# Mutating an antibody Fv against a Sphingomonas PIN domain-containing protein

The target is a PIN domain-containing protein from Sphingomonas: MNLMLDTNAVLWWFEDNPRLGKARELIKSNTGGVAVSVVSLWECVIKSKTGKLQVAIERLERELADQGFERLSITRQHLARLEALVPMHRDPFDLMIIAQAQVEGYTIVTSDARFGDYPVPVIRCG

The starting Fv, with each chain numbered sequentially: VH: EVQLVQSGAEVKKPGASVKVSCKASGYTFTDYAMSWVRQAPGQRLEWMGYIFPLNGITKYNEKFTGRVTITRDTSASTAYMELSSLRSEDTAVYYCARARSGVPNSETSPFAYWGQGTLVTVSS VL: DIQMTQSPSSLSASVGDRVTITCRASQDVDSFVNWYQQKPGKAPKLLLYYTDRLASGVPSRFSGSGSGTDYTLTISSLQPEDFATYFCQQSHDTPLTFGGGTKVEIK

Modelled complex:
Amino acid sequence: MNLMLDTNAVLWWFEDNPRLGKARELIKSNTGGVAVSVVSLWECVIKSKTGKLQVAIERLERELADQGFERLSITRQHLARLEALVPMHRDPFDLMIIAQAQVEGYTIVTSDARFGDYPVPVIRCG
Amino acid sequence: EVQLVQSGAEVKKPGASVKVSCKASGYTFTDYAMSWVRQAPGQRLEWMGYIFPLNGITKYNEKFTGRVTITRDTSASTAYMELSSLRSEDTAVYYCARARSGVPNSETSPFAYWGQGTLVTVSS
Amino acid sequence: DIQMTQSPSSLSASVGDRVTITCRASQDVDSFVNWYQQKPGKAPKLLLYYTDRLASGVPSRFSGSGSGTDYTLTISSLQPEDFATYFCQQSHDTPLTFGGGTKVEIK
Repeated sequence: MNLMLDTNAVLWWFEDNPRLGKARELIKSNTGGVAVSVVSLWECVIKSKTGKLQVAIERLERELADQGFERLSITRQHLARLEALVPMHRDPFDLMIIAQAQVEGYTIVTSDARFGDYPVPVIRCG
Repeated sequence: EVQLVQSGAEVKKPGASVKVSCKASGYTFTDYAMSWVRQAPGQRLEWMGYIFPLNGITKYNEKFTGRVTITRDTSASTAYMELSSLRSEDTAVYYCARARSGVPNSETSPFAYWGQGTLVTVSS
Repeated sequence: DIQMTQSPSSLSASVGDRVTITCRASQDVDSFVNWYQQKPGKAPKLLLYYTDRLASGVPSRFSGSGSGTDYTLTISSLQPEDFATYFCQQSHDTPLTFGGGTKVEIK
């Protein structure tokens, strides 16, 4: 199975956070690819402004590489899919992740129930 | 190996200030949040606040807001805690403590590494 | 602020005994409970984090459990080096708060 971890899922993975729940064993035993969008890196920077968490982006990128997780850049095909997507909520980070997952054929690991409103495979954590 | 080495004991009078240093080694200083925690004699541990050294963002326990300032010098790999308007009840051992996780440094992270402690005695 | 109430405040036990220390949070802390050991004159040492995860180098005789507001540290077979004070700590919400401690004395 090819997985895309949303921002919270990837952070919970690295900190051994219990909120990842059953998805931890799924990721651990997975034989397919695991990807993280560049959009999640951007979201980490934004979230650091709230004071709830901080992360050095260079460190996060190194941890992704060490784990063998793909850092997925945004392509024109992703932007085209995003343009055609009917938004069910107002989170531009989530919408790009959904578009990328649709184009690349990923199943999204997320704690956000709103991802279930889109035609994309989802595994819930949280 | 990770080491946190704190400045030496201090004796202060009420109304004075104290600044305690915590020099880090054995890891990338800017990757991990650093907290300050104190312990009065025979009392529970008390979290004072943290700093993320990469960007200098701080958060303080409201009990100490207005009296505590946490800073860092990234070139020296050193964090500082300054407590002003000292009172006798501020007599305690002050610890720096590094978060377990740097990816991310969240408020949920426990403290994996501790400095040796700095006794601050406030007496008239 | 989340209050952490720890019991008992002290206990005496023999080498080999099973020791249980409890910690109650004033509200649900979603398993964000950490445990520290502190020996006299020393800094605290992390034993367990996020309820049941062993910190590096901690012997397997230490274990943790709990959910919601109620959490437990267990020492399955007490050793002479386990004489210390044990503190729980919630990391669910700031200010981060600690329990009052449990002093474990070896008979």

All structures and binding effects here come from computation, not from experiment.

## Trial 1: VH N105->I, VL R53->N, VL H92->T

VH N105 hydrogen-bonds to the backbone of target Q54, VL R53 forms a salt bridge with target D16, and VL H92 grazes target R19. With these mutations, predicted affinity stays about where it was, so the starting design remains the parent.

VH I105 keeps the backbone-to-backbone bond, which needs no particular side chain. VL N53 gives up the salt bridge, but VH R100 forms its own with target D16, which may compensate.

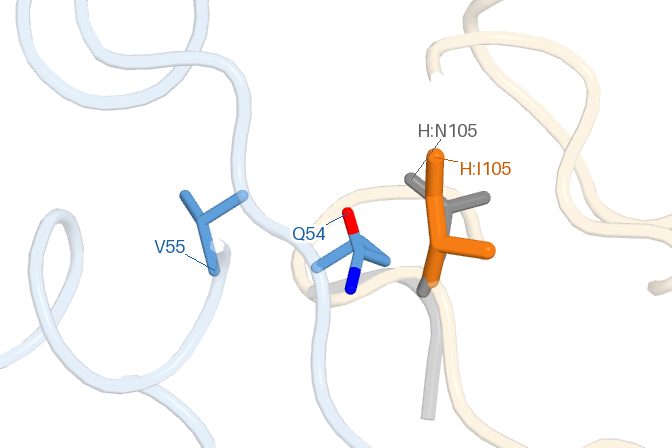
VH N105->I beside target Q54 and V55, with the old side chain gray, the new one orange and target residues blue. Dashes in these pictures mark polar contacts in a single prediction; the text follows the consensus of the predictions, so the two can differ.

## Trial 2: VH F52->Q, V103->I, P104->S

VH F52 rests on target Q54 and V55, VH V103 covers a largely hydrophobic patch around target F14 and L60, and VH P104 meets target L11, E15 and L53. The variant shows a predicted affinity loss and is dropped.

VH I103 keeps the valine's contacts. VH Q52 and S104 add hydrogen bonds to the target backbone but leave target V55, L11 and L53, so the bonds probably fail to repay the lost nonpolar contact.

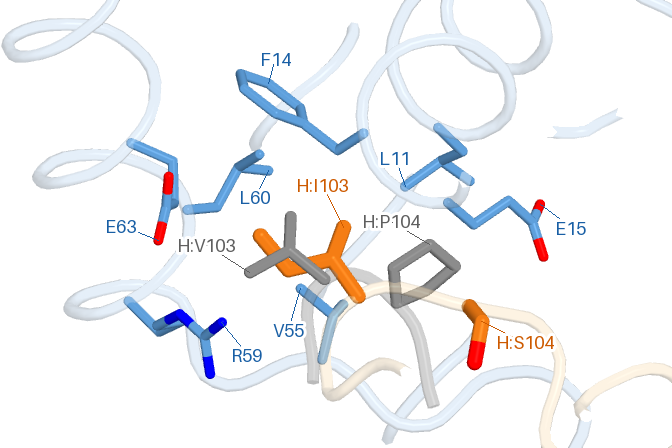
VH V103->I and P104->S with target L11, F14, E15, V55 and L60.

## Trial 3: VH F52->Q, R100->L, N105->I

VH F52 and N105 both lie against target Q54, while VH R100 in CDR-H3 hydrogen-bonds to the backbone of target E15. Modeling suggests that the binder loses a great deal of affinity, and the parent stays.

VH L100 has no lasting contact, and VH Q52 only brushes target Q54. Since VH N105->I is tolerated in trial 1, the other two mutations are the likelier causes.

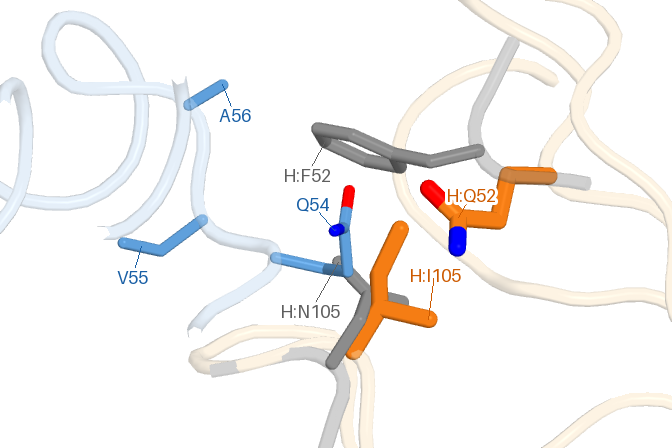
VH N105->I and F52->Q near target Q54, V55 and A56.

## Trial 4: VH N55->Y, VH I57->F, VL Y50->R

In CDR-H2, VH N55 hydrogen-bonds to target Q54 and VH I57 skims target S48 and Q54. VL Y50 lies across target D16, N17 and P18. The prediction places this variant far below the parent, which is kept.

The complex cannot be modeled reliably, so there are no new contacts to explain the result.

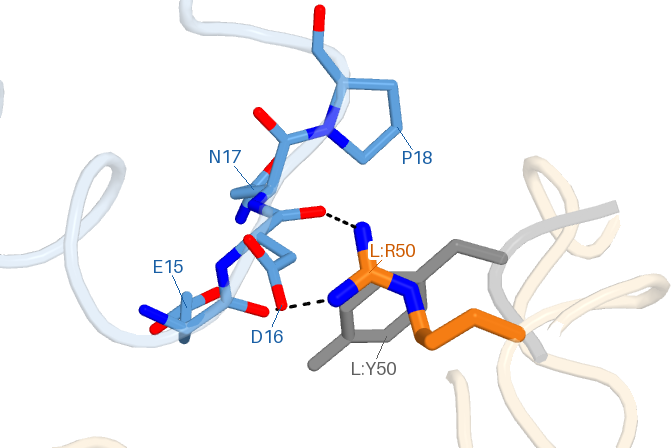
VL Y50->R with target E15, D16, N17 and P18.

## Trial 5: VH D31->E

VH D31 in CDR-H1 forms a salt bridge with target R59. Swap in glutamate and you get a stronger predicted binder, which becomes the parent.

VH E31 pairs with both R59 and R62 on a target helix, probably because its extra methylene extends the carboxylate's reach. The gain comes despite a lost hydrogen bond between VH T108 and target E15.

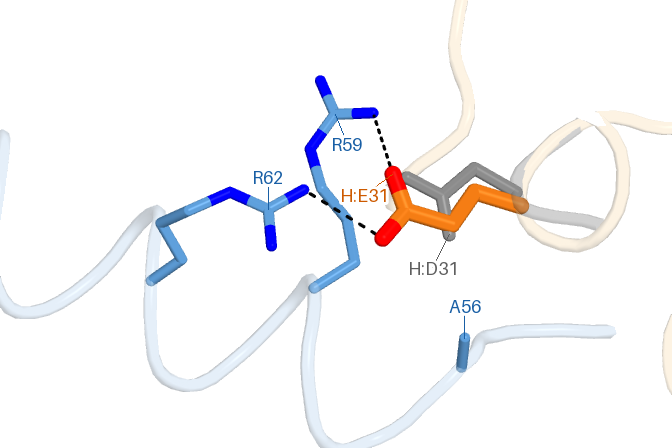
VH D31->E with target A56, R59 and R62.

## Trial 6: VH Y50->G, VH P104->D, VL Y49->E

VH Y50 bonds to the backbone of target G51, VH P104 sits against target L11, E15 and L53, and framework residue VL Y49 hydrogen-bonds to target D16. When you put these mutations in, predicted affinity falls sharply, and they are dropped.

Neither tyrosine replacement holds a contact. VH D104 gains a backbone bond to target Q54 but brings negative charge close to target E15. Repulsion and lost aromatic contacts plausibly both contribute.

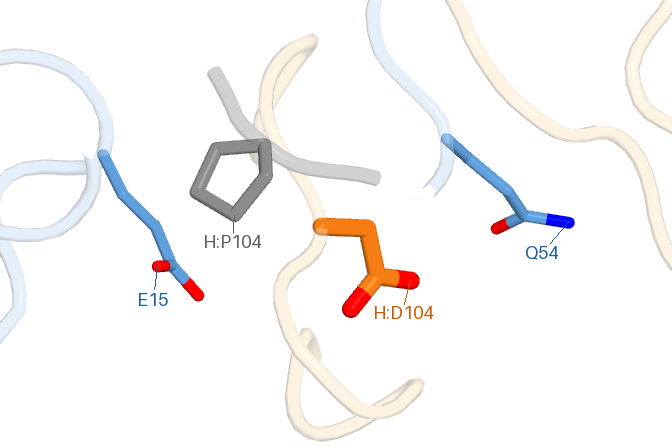
VH P104->D near target E15 and Q54, with the old binder overlaid on the new pose.

## Trial 7: VH G102->W, S106->T, E107->D

In CDR-H3, VH G102 only grazes target Q54 and V55, VH S106 brushes target E15, and VH E107 has no stable partner. With these mutations, computed affinity rises, and all three carry forward.

VH W102 covers target F14, V55, R59, L60 and E63, the patch previously held by VH V103, which moves to target L11 and E15. VH T106 and D107 make no steady contact here. Burial of the large indole is the likely reason, though this trial does not isolate it.

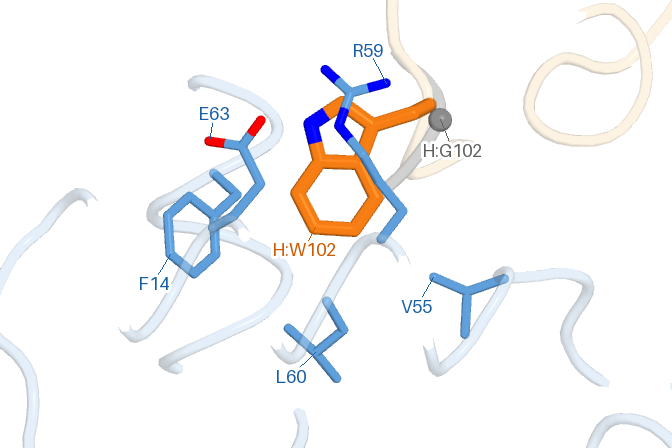
VH G102->W with target F14, V55, R59, L60 and E63.

## Trial 8: VL D30->Q, Y50->I, R53->Y

VL D30 and R53 form salt bridges with target R19 and D16, respectively. VL Y50 hydrogen-bonds to target E15 and leans on target D16 and P18. The variant shows a large predicted affinity loss, so the parent stands.

VL Q30 retains only a hydrogen bond to target R19, while VL I50 and Y53 touch just target P18. This charged stretch of the target probably suffers from losing several polar partners at once.

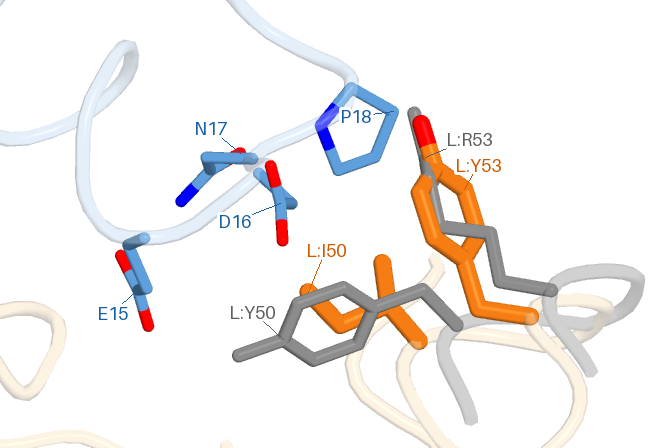
VL Y50->I and R53->Y beside target E15, D16, N17 and P18.

## Trial 9: VH V103->I, P104->T, N105->S

In the current parent, VH V103 touches target L11 and E15, VH P104 target Q54, and VH N105 target E15. Modeling suggests that the binder gains affinity, making this variant the new parent.

VH I103 rests on target L11, VH S105 skims target K52 and L53, and VH T104 bonds backbone to backbone with target Q54. Replacing proline frees an amide NH, which may help. Serine and aspartate make that bond in trials 2 and 6 too, so any benefit seems to depend on the side chain and its neighbors.

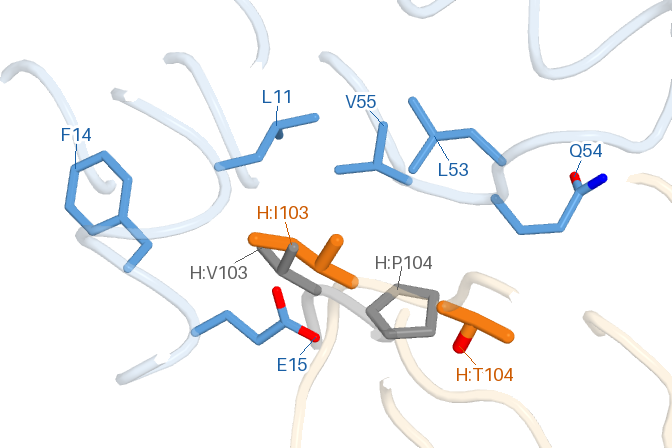
VH V103->I and P104->T with target L11, E15, L53 and Q54.

## Trial 10: VH I57->V, W102->G, T104->S

VH I57 and T104 both contact target Q54, and VH W102 covers the patch around target F14. The prediction ranks the variant below the parent, and it is set aside.

VH V57 keeps its contact, but VH G102 offers only a backbone bond to target R59, and VH S104 loses the bond to target Q54. Uncovering the patch and loosening the loop are plausible costs.

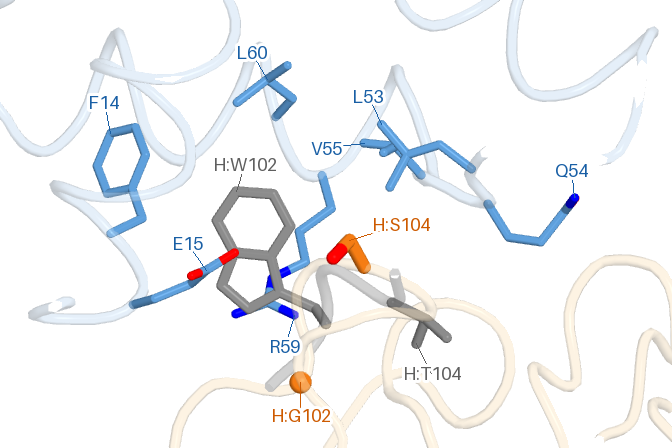
VH W102->G and T104->S with target F14, Q54, V55, R59 and L60.

## Trial 11: VH L54->F, VH W102->Y, VL R53->N

VH L54 touches target A56, VH W102 spans the target F14 patch, and VL R53 pairs with target D16. Swap in these three and the binder is predicted to end up weaker, leaving the parent in place.

VH F54 still meets target A56. VL N53 loses contact, with VH R100 again taking up target D16. VH Y102 reaches target R59 and E63 but misses F14, V55 and L60, suggesting that the smaller, more polar ring covers the hydrophobic part poorly.

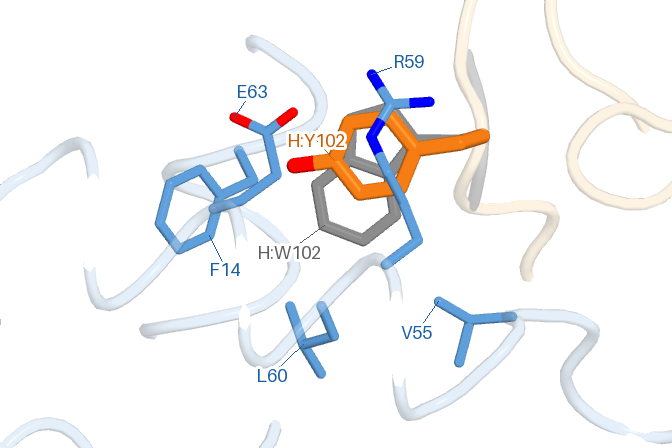
VH W102->Y with target F14, V55, R59, L60 and E63.

## Trial 12: VH F52->Q, VH W102->G, VL F32->Y

VH F52 and W102 both contact target V55 and its surroundings, while VL F32 in CDR-L1 lies along target N17, P18 and R19. When you introduce these mutations, predicted affinity falls, and none is kept.

The binder shifts on the target. VH G102 makes only glancing contact, VH Q52 leaves target V55, and VL Y32 hydrogen-bonds to target N17 but leaves P18. Losing two VH aromatics may be what lets the pose slide.

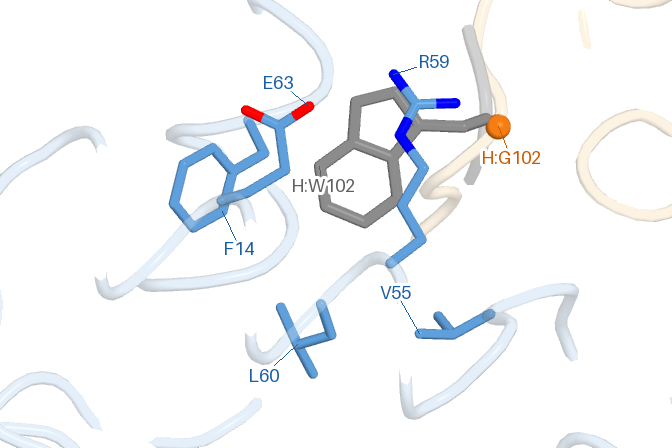
VH W102->G with target F14, V55, R59, L60 and E63.

## Trial 13: VH F52->Q, R100->L, T108->S

VH F52 sits on target Q54 and V55, VH R100 bonds to the backbone of target E15, and VH T108 has no persistent contact. With these mutations, modeled affinity drops, so the parent is unchanged.

VH Q52 hydrogen-bonds to target S48 and the L53 backbone, while VH L100 and S108 find no partner. The new bonds apparently cannot offset losing the arginine's bond and several CDR-H2 contacts with target Q54 and V55.

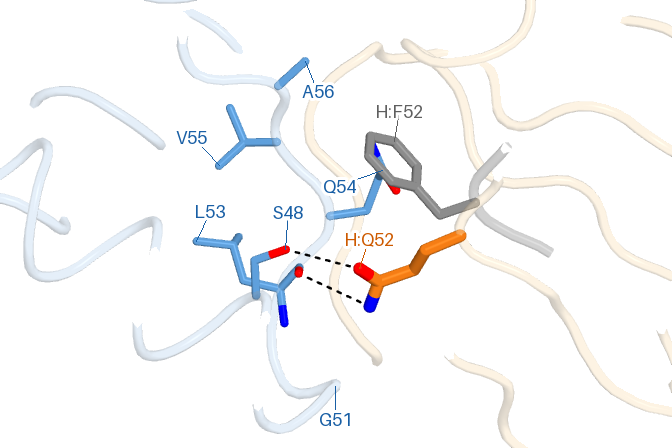
VH F52->Q among target S48, G51, L53, Q54 and V55.

## Trial 14: VH I57->Q, VH W102->Q, VL D30->Q

VH I57 touches target Q54, VH W102 occupies the target F14 patch, and VL D30 pairs with target R19. This variant gives a large predicted affinity loss and is discarded.

Each glutamine finds a hydrogen bond: VH Q57 to the target K49 backbone, VH Q102 to target E63, and VL Q30 to target R19. These seem poor substitutes for the indole's burial, the salt bridge and the VH T104 backbone bond, all of which disappear.

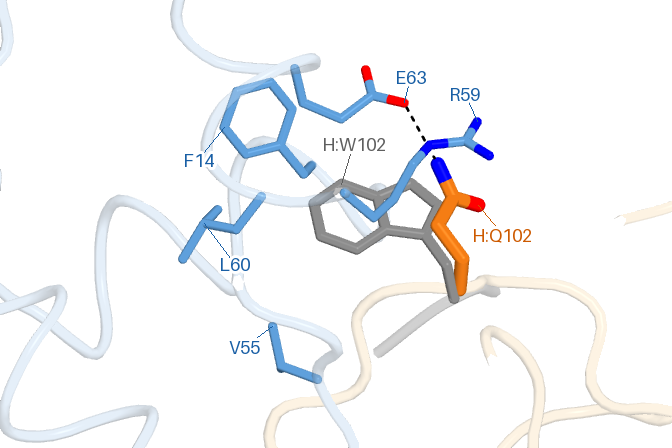
VH W102->Q with target F14, V55, R59, L60 and E63.

## The final design and what the target wants

The best design comes from trial 9 and is predicted to bind far better than the start. It carries VH D31->E, G102->W, V103->I, P104->T, N105->S, S106->T and E107->D, with VL unchanged.

Its sequence: VH: EVQLVQSGAEVKKPGASVKVSCKASGYTFTEYAMSWVRQAPGQRLEWMGYIFPLNGITKYNEKFTGRVTITRDTSASTAYMELSSLRSEDTAVYYCARARSWITSTDTSPFAYWGQGTLVTVSS VL: DIQMTQSPSSLSASVGDRVTITCRASQDVDSFVNWYQQKPGKAPKLLLYYTDRLASGVPSRFSGSGSGTDYTLTISSLQPEDFATYFCQQSHDTPLTFGGGTKVEIK

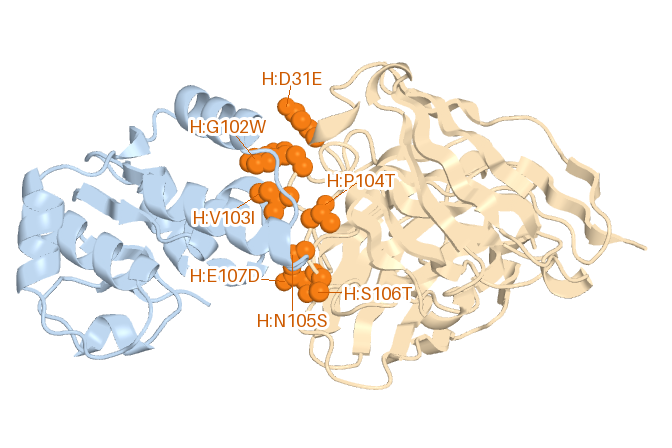
The whole final complex, with the target pale blue, the binder pale orange and side chains that differ from the start as orange spheres.

The predictions favor tryptophan at VH 102 over target F14, V55 and L60, an aliphatic residue at VH 103 against target L11, and threonine at VH 104 pairing with the backbone of target Q54. They also favor glutamate at VH 31 for target R59 and R62, the only mutation tested alone.

Around that core, they favor keeping aromatics at VH F52 and VL Y49 and Y50, arginine at VH 100 for the target E15 backbone, and an acid at VL 30 for target R19. VL R53 looks more negotiable when VH R100 can take over target D16.

They disfavor smaller residues in place of VH W102, an acid at VH 104 beside target E15, and trading nonpolar contacts or salt bridges for glutamine hydrogen bonds. Each of these warnings is inferred from mutations made in combination.